# Substitutions in a Minibinder Against Phosphatidylethanolamine-Binding Protein

The starting design was a helical minibinder of 66 residues, set against a loop-rich surface of a phosphatidylethanolamine-binding protein from Pseudomonadota. All structures and binding outcomes described here were computed, not measured.

Target sequence: MVHRDGEPTMTFRPALMAALLLAASPAEAFELHSPDFTEKSPIPTRNVFSGFGCTGGNQSPALSWSAPPAGTRSFAITIYDPDAPTGSGWWHWVVFNLPADTRGLPAGAGDGAKPKLPAGAVQSRTDYGTPGYGGPCPPQGDEPHRYVVTVHALKVDSLSLPPEPSAAMVGFNLNAASLGKASLTARYGR

Starting binder sequence: QPSEEELEELREFVEEVIEWYDKNGMDEATALRFLRAFLRSQGFSPELQRLGVEAVEEYMEEKRRQ

Modelled complex:
């Protein structure tokens, strides 16, 4: 009578299960947050433009971000209204050359006269024609406009932008240097 | 033809642009570019945009003569 011992056990190896468990965790997503610009509520009056029929406080939003791409050398912040009926939207805030260790900006950082920005940071002119944050001022009666806040993680130490960049020029310069970006969209109507 | 309400709104914007130009020491090209873009952003008709630009250009010309 022939015994069939010696058939190797098809035992799974604990090492195979351990190797699967040692697979690198998913990288944390590059994320942008604001207590002021939220997706669920209209932009507060304190952040709305002051002038041209708008009676807000013109304070830039507090921003924070986490998990930027490895190799980030600087950041830029943009706030853009794609719904403004200009043919090219409306740029509300453009800040660049934020140092690589920057992870947020306080409320009011974008003040044109008394900015609260890290050393080396530059505010270009917006579509309001001046440097610094200019808040929402959409036409009365429009559906609420989108205000897209973007943090751009850049592979360069510094980026030079003209004082009044076109939307295409801003996009080209940021995209050419971009390692990644994170965005949030807030809304405001009047 | 623009309504009286539209003309009054335009007048208010023109006055504010003039203040903005003077206060910020803007060059003329920058101020006019801002005015055109802002009037478009607010939905002013092409005729109202032209009238607003003409009013600010007249102000700039008068200022240059001083």
């Amino acid at each position: 009578m022939v015994h069939r011992d010696g058939e190797p056990t098809m035992t799974f190896r604990p090492a195979l299960m351990a190797a699967l468990l040692l697979a690198a965790s998913p990288a944390e997503a590059f994320e942008l947050h604001s207590p002021d610009f939220t997706e669920k509520s209209p932009i507060p009056t304190r952040n709305v433009f002051s002038g041209f029929g708008c009676t807000g406080g013109n304070q830039s939003p507090a921003l924070s971000w986490s998990a930027p791409p490895a190799g980030t050398r600087s950041f830029a912040i943009t706030i853009y209204d794609p719904d403004a009926p200009t043919g090219s939207g409306w740029w509300h805030w453009v800040v660049f050359n934020l140092p690589a260790d920057t992870r947020g900006l306080p409320a009011g950082a974008g003040d044109g006269a008394k900015p609260k920005l890290p050393a080396g940071a530059v505010q270009s002119r917006t579509d309001y024609g001046t440097p610094g944050y200019g808040g929402p001022c959409p036409p009365q009666g429009d559906e609420p406009h989108r205000y897209v806040v973007t943090v751009h993680a850049l592979k360069v130490d510094s980026l030079s932008l003209p004082p009044e960049p076109s939307a295409a020029m801003v996009g080209f310069n940021l995209n050419a240097a971009s390692l990644g970006k994170a965005s949030l969209t807030a809304r405001y109507g009047r | 033809q623009p309504s009286e309400e539209e003309l009054e709104e335009l007048r208010e914007f023109v006055e504010e642009v003039i203040e903005w130009y003077d206060k910020n020491g803007m060059d003329e090209a920058t101020a006019l570019r801002f005015l055109r873009a802002f009037l478009r952003s607010q939905g002013f008709s092409p005729e109202l945009q032209r009238l607003g630009v003409e009013a600010v250009e007249e102000y700039m010309e008068e200022k240059r003569r001083q």

Binder helix 1 placed Phe13, Glu16, Val17 and Trp20 against target Phe52. Helix 2 brought Phe34, Ala37, Phe38 and Ser41 onto target Trp90. Each candidate was made from, and compared with, the best design so far, called the baseline.

## p.Arg40Glu

Binder Arg40, in helix 2, lay against target Thr86 and hydrogen-bonded to its backbone. Predicted affinity improved with the substitution, and the candidate became the baseline. Glu40 still touched Thr86, without the hydrogen bond, and binder Met26 gained contact with target Thr130. These changes did not clearly explain the gain.

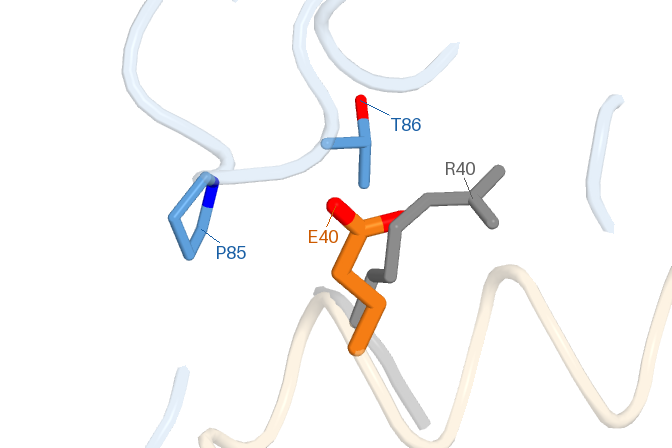
The p.Arg40Glu site, with the old side chain gray, the new one orange, and target Pro85 and Thr86 blue. Throughout, dashed lines are the polar contacts of just the one model drawn; the description keeps to bonds found in a majority of the models.

## p.Glu16Gln + p.Phe34Trp + p.Glu40Asp

Binder Glu16 hydrogen-bonded to the backbone of target Phe52, Phe34 touched target Phe52, Trp90 and Tyr128, and Glu40 met target Thr86. With these substitutions, predicted binding went down sharply. No reliable pose emerged. Tryptophan may have crowded the site, but its effect was not isolated.

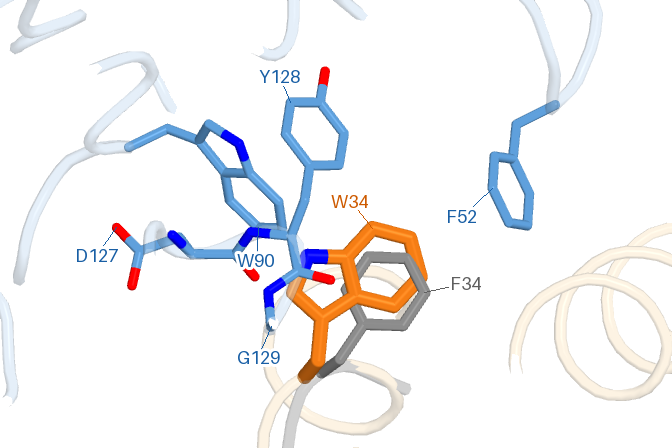
p.Phe34Trp overlaid on the earlier pose, near target Phe52, Trp90 and Tyr128.

## p.Val17Phe + p.Arg33Gln + p.Phe38Leu

Binder Val17 touched target Phe52, Arg33 lay near the like-charged target Arg125, and Phe38 spanned target Phe52 and Trp90. Judged against the baseline, the combination conferred greatly diminished predicted binding. The binder could not be placed with confidence, so disturbed packing around Phe52 remained only a possible cause.

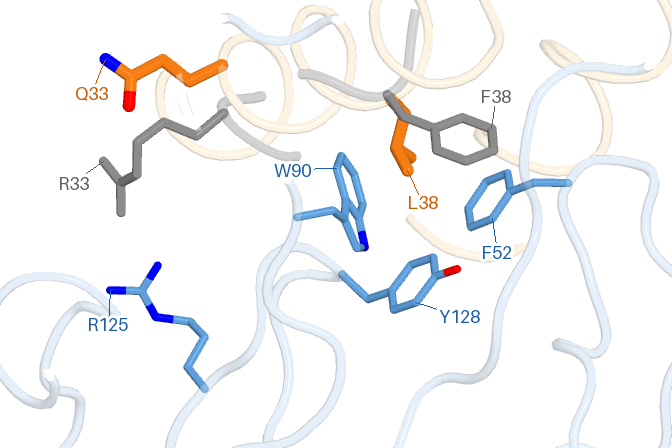
p.Phe38Leu and p.Arg33Gln with target Phe52, Trp90, Arg125 and Tyr128.

## p.Phe38Leu

Binder Phe38, resting on target Phe52 and Trp90, was next changed alone. Following the substitution, the modelled complex was far less stable and had no dependable pose. In this background, the smaller leucine perhaps failed to fill the space beside the target's rings.

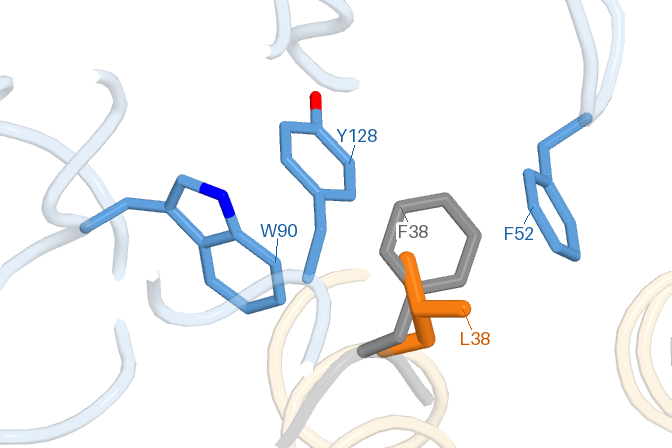
p.Phe38Leu overlaid on the earlier pose, near target Phe52, Trp90 and Tyr128.

## p.Phe34Val

Binder Phe34 reached from helix 2 to target Phe52, Trp90 and Tyr128. Predicted affinity was compromised by the substitution. Val34 reached only Tyr128, and binder Trp20 lost its hydrogen bond to that residue's backbone. Binder Glu16 switched its bond to target Gly53, and Gln42 gained one to target Arg190, apparently without offsetting the lost packing.

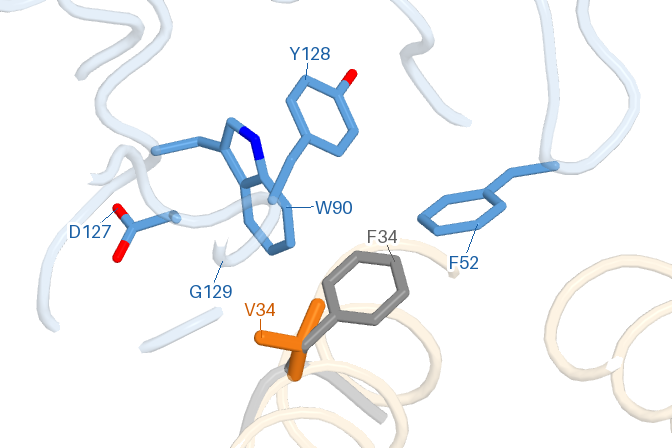
p.Phe34Val with target Phe52, Trp90 and Tyr128.

## p.Phe38Glu

This candidate put an acid where binder Phe38 had met target Phe52 and Trp90. Predicted binding went down steeply. No credible pose was found, plausibly because burying a carboxylate against aromatic rings is costly.

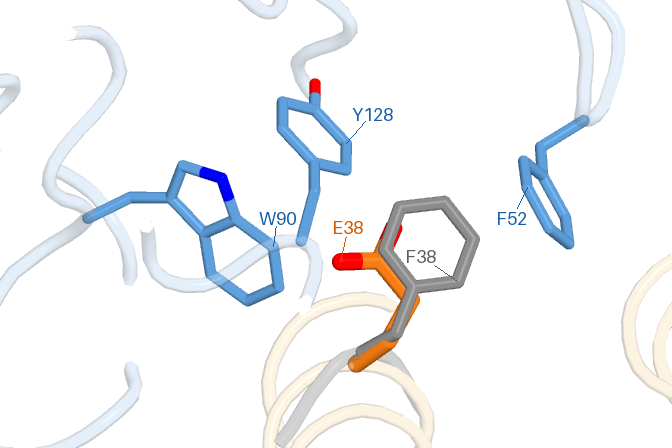
p.Phe38Glu overlaid on the earlier pose, near target Phe52, Trp90 and Tyr128.

## p.Glu16Phe + p.Asp27Arg + p.Phe38Leu

Binder Glu16 bonded to target Phe52, loop residue Asp27 lay near the like-charged target Glu164, and Phe38 touched target Phe52 and Trp90. Relative to the baseline, the set conferred much weaker predicted binding. Its placement was uncertain. Leu38 alone had caused a large loss and may have sufficed here.

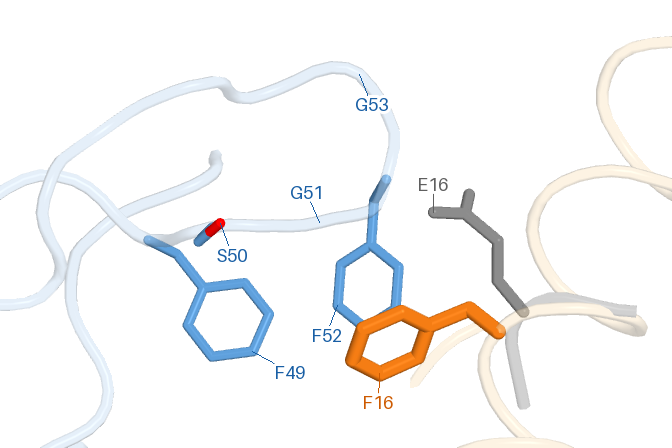
p.Glu16Phe with target Phe49, Phe52 and Gly53.

## p.Tyr21Ala + p.Phe34Val + p.Phe38Leu

Binder Tyr21, in helix 1, had no persistent target contact. Both phenylalanines touched target Phe52 and Trp90, with Phe34 also reaching Tyr128. Following the substitutions, the modelled complex was more stable, and all three were carried forward.

Val34 touched only target Tyr128, while Leu38 contacted all three aromatic residues. Binder Met26 and Thr30 lost contact with target Thr130 and Gly129, respectively. Val34 and Leu38 had each been unfavorable alone, so the smaller side chains may have repacked cooperatively. The contribution of Ala21 could not be separated.

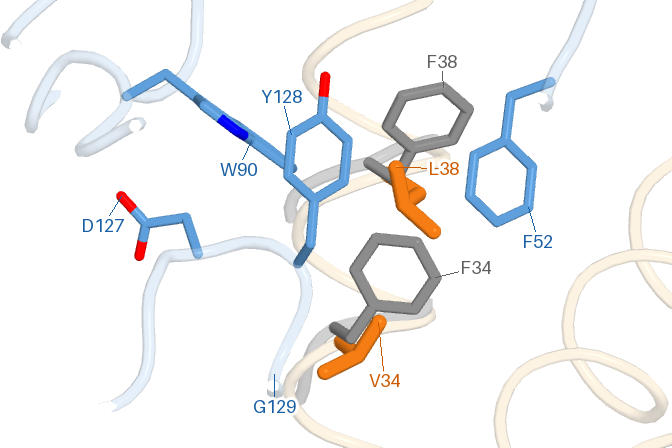
p.Phe34Val and p.Phe38Leu with target Phe52, Trp90 and Tyr128.

## p.Val17Ser + p.Ser41Gly + p.Gln42Val

Binder Val17 touched target Phe52, Ser41 touched target Trp90, and Gln42 hydrogen-bonded to the backbone of target Cys137. Predicted affinity for this candidate was severely compromised, leaving no trustworthy pose. Reduced packing, a helix loosened by glycine and loss of the glutamine amide could each have contributed.

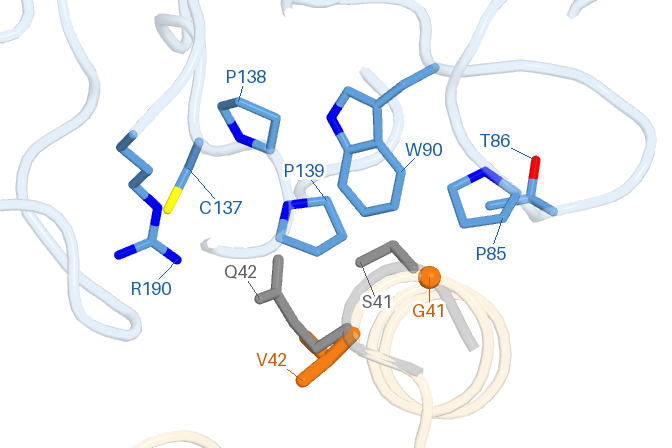
p.Gln42Val and p.Ser41Gly overlaid on the earlier pose, near target Trp90, Cys137 and Arg190.

## p.Glu16Leu

Binder Glu16 lay against target Phe52 and bonded to its backbone. With leucine there, predicted binding went down greatly. No bound arrangement was reliably defined. The position, beside the backbone of a target loop, may have needed a polar side chain.

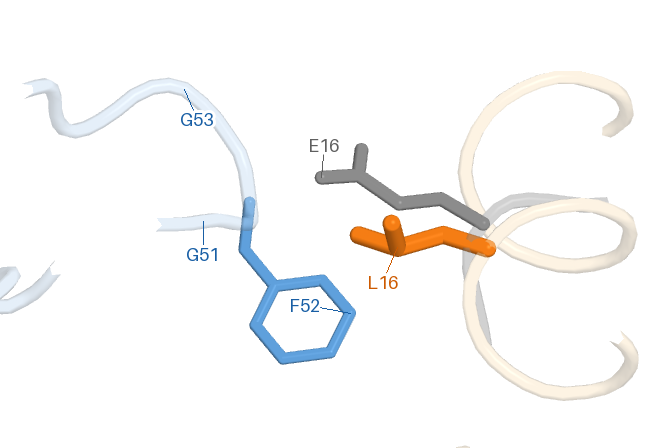
p.Glu16Leu overlaid on the earlier pose, near target Gly51, Phe52 and Gly53.

## p.Trp20His + p.Thr30Ala + p.Val34Leu

Binder Trp20 touched target Phe49, Phe52 and Thr130 and hydrogen-bonded to the Tyr128 backbone. Binder Thr30 grazed target Arg125, Gly129 and Glu164, while Val34 met target Tyr128. Against the baseline, the combination conferred diminished predicted binding.

His20 kept the hydrogen bond but packed only against target Phe52, and Ala30 made no lasting contact. Leu34 added target Trp90, while binder Leu38 lost target Tyr128. The smaller ring at position 20 was one possible cause.

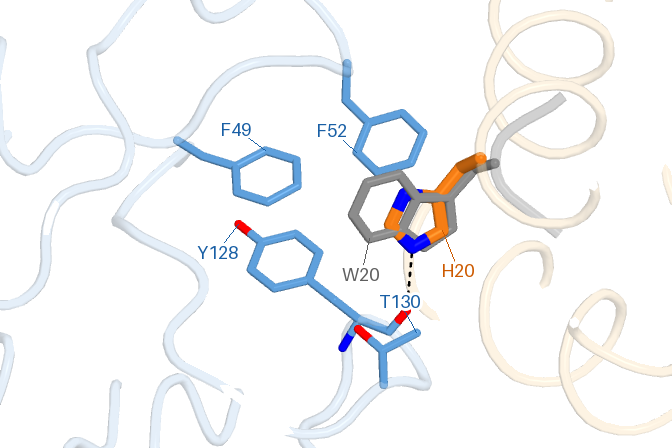
p.Trp20His with target Phe49, Phe52, Tyr128 and Thr130.

## p.Trp20Tyr + p.Thr30Ser + p.Met60Leu

Binder Trp20 sat among target Phe49, Phe52, Tyr128 and Thr130. Binder Thr30 only brushed the target, and Met60, in helix 3, had no regular contact. Following these substitutions, the modelled complex was more stable, and the candidate became the baseline.

Tyr20 lay against target Phe52 and Tyr128, kept the backbone hydrogen bond and added another to target Thr130. Neither Ser30 nor Leu60 made steady contact, so tyrosine offered a plausible, though unisolated, explanation.

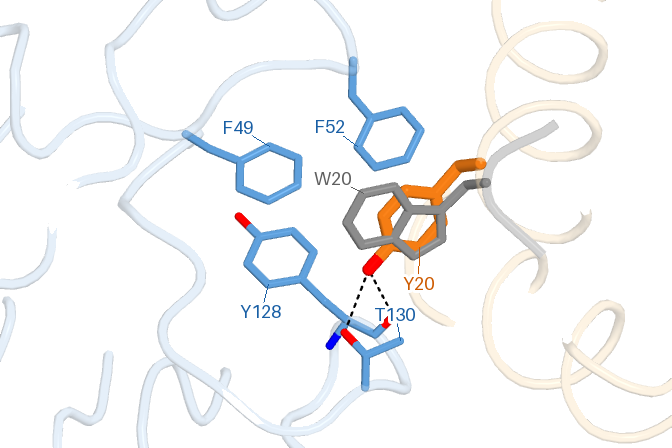
p.Trp20Tyr with target Phe49, Phe52, Tyr128 and Thr130.

## p.Val34Phe + p.Leu38Phe + p.Glu40Arg

Three binder positions reverted to their starting residues. Val34 had touched target Tyr128, Leu38 target Phe52, Trp90 and Tyr128, and Glu40 target Thr86. Predicted affinity was compromised.

The phenylalanines regained their original contacts and Arg40 met Thr86. However, binder Tyr20 no longer packed against target Tyr128, and Gln42 lost a hydrogen bond to target Arg190. The bulkier pair may have shifted the fit.

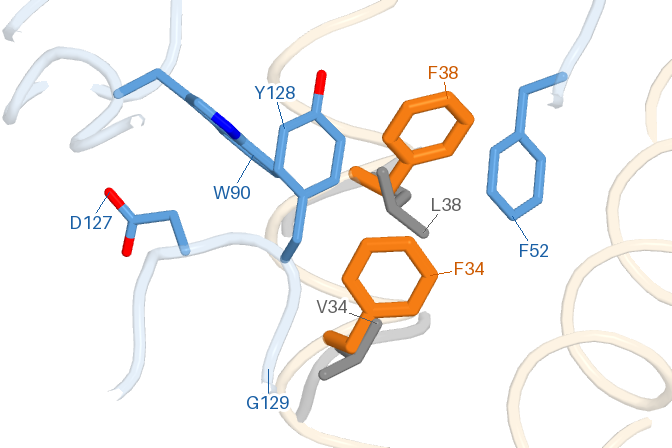
p.Val34Phe and p.Leu38Phe with target Phe52, Trp90 and Tyr128.

## p.Phe13Arg + p.Glu16Leu + p.Ser41Asn

Binder Phe13 and Glu16 contacted target Phe52, and Ser41 contacted target Trp90. With all three replaced, predicted binding went down heavily, and no convincing pose remained. Leu16, already damaging alone, could have accounted for this.

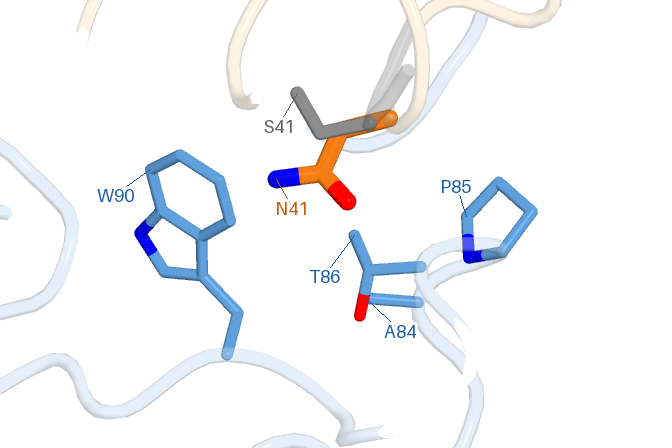
p.Ser41Asn overlaid on the earlier pose, near target Pro85, Thr86 and Trp90.

## p.Ser41Thr

Binder Ser41 sat against Trp90, on a target strand. Judged against the baseline, threonine conferred greatly diminished predicted binding. Thr41 still touched Trp90, so the contacts left the loss unexplained. Its extra methyl group may have crowded the site or suited the helix poorly.

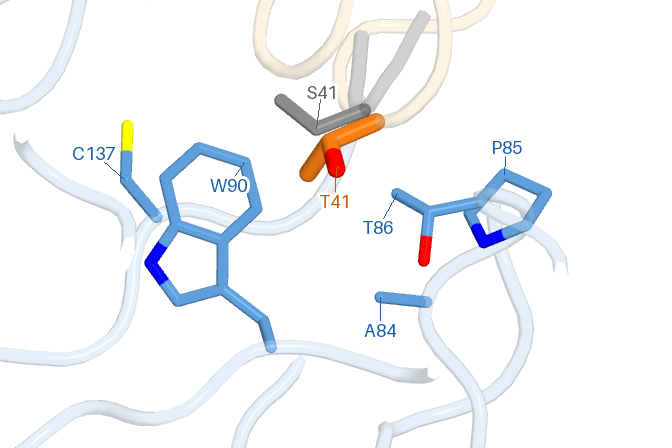
p.Ser41Thr with target Pro85, Trp90 and Cys137.

## p.Glu16Asp

This substitution shortened binder Glu16, which touched and hydrogen-bonded to target Phe52. Afterward, the modelled complex was about equally stable, and the baseline kept glutamate. Asp16 retained the contact without the bond. Taken with the leucine result, this suggested that polarity or charge mattered more than that particular bond.

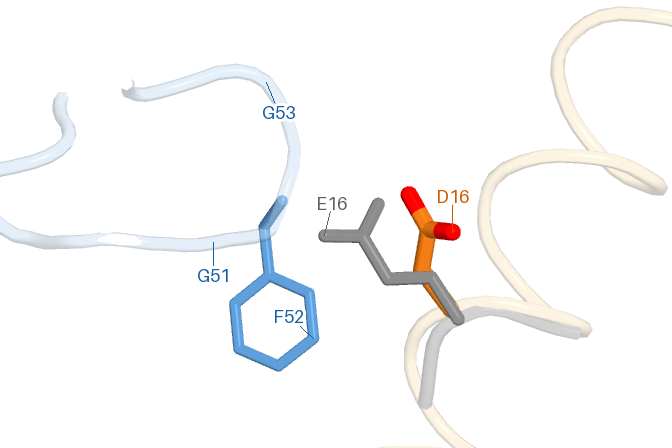
p.Glu16Asp with target Gly51, Phe52 and Gly53.

## p.Leu35Ala

Binder Leu35, in helix 2, had no sustained target contact. Predicted affinity improved, and the substitution entered the baseline. Ala35 had no such contact either, so the interface offered no explanation. Altered packing within the binder was one possibility.

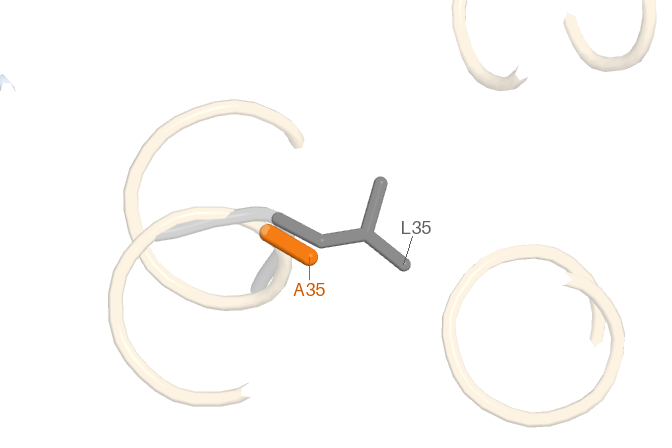
The p.Leu35Ala site, with no target residue near enough to be drawn.

## p.Glu40Arg

Binder Glu40, against target Thr86, was returned to arginine. Predicted binding stayed roughly put, and the baseline kept glutamate. Arg40 also touched Thr86, and the earlier advantage of glutamate seemed to have depended on the surrounding sequence.

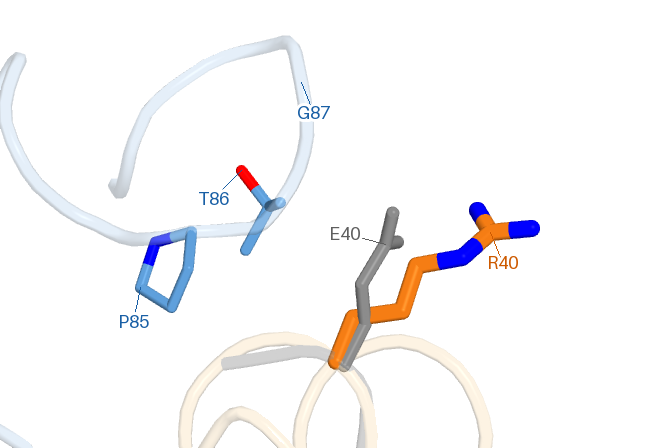
p.Glu40Arg with target Pro85, Thr86 and Gly87.

## The final design

The best design carried p.Trp20Tyr + p.Tyr21Ala + p.Thr30Ser + p.Phe34Val + p.Leu35Ala + p.Phe38Leu + p.Arg40Glu + p.Met60Leu. Its predicted binding was far better than that of the starting design, and its interface was modelled with confidence.

Final binder sequence: QPSEEELEELREFVEEVIEYADKNGMDEASALRVARALLESQGFSPELQRLGVEAVEEYLEEKRRQ

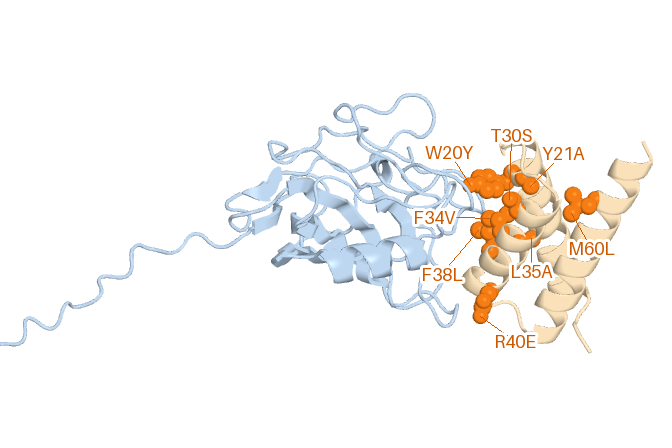
The final complex, with the target pale blue, the binder pale orange and side chains that differ from the start as orange spheres.

## What the predictions favored

The predictions favored a fitted nonpolar surface over target Phe52, Trp90 and Tyr128, supplied by binder Phe13, Val17, Val34, Ala37 and Leu38. The aliphatic residues at 34 and 38 were favored together, alongside Ala21, but not singly. The best design also had an aromatic, hydrogen-bonding tyrosine at 20, alanine at 35, and Gln42 bonded to the backbone of target Cys137.

Binder position 16 accepted either acid, position 41 did best with its small serine, and position 40 ultimately tolerated either charge. The clearest choices to avoid were leucine at 16, threonine at 41, glutamate at 38, and shrinking just one of the original phenylalanines at 34 and 38.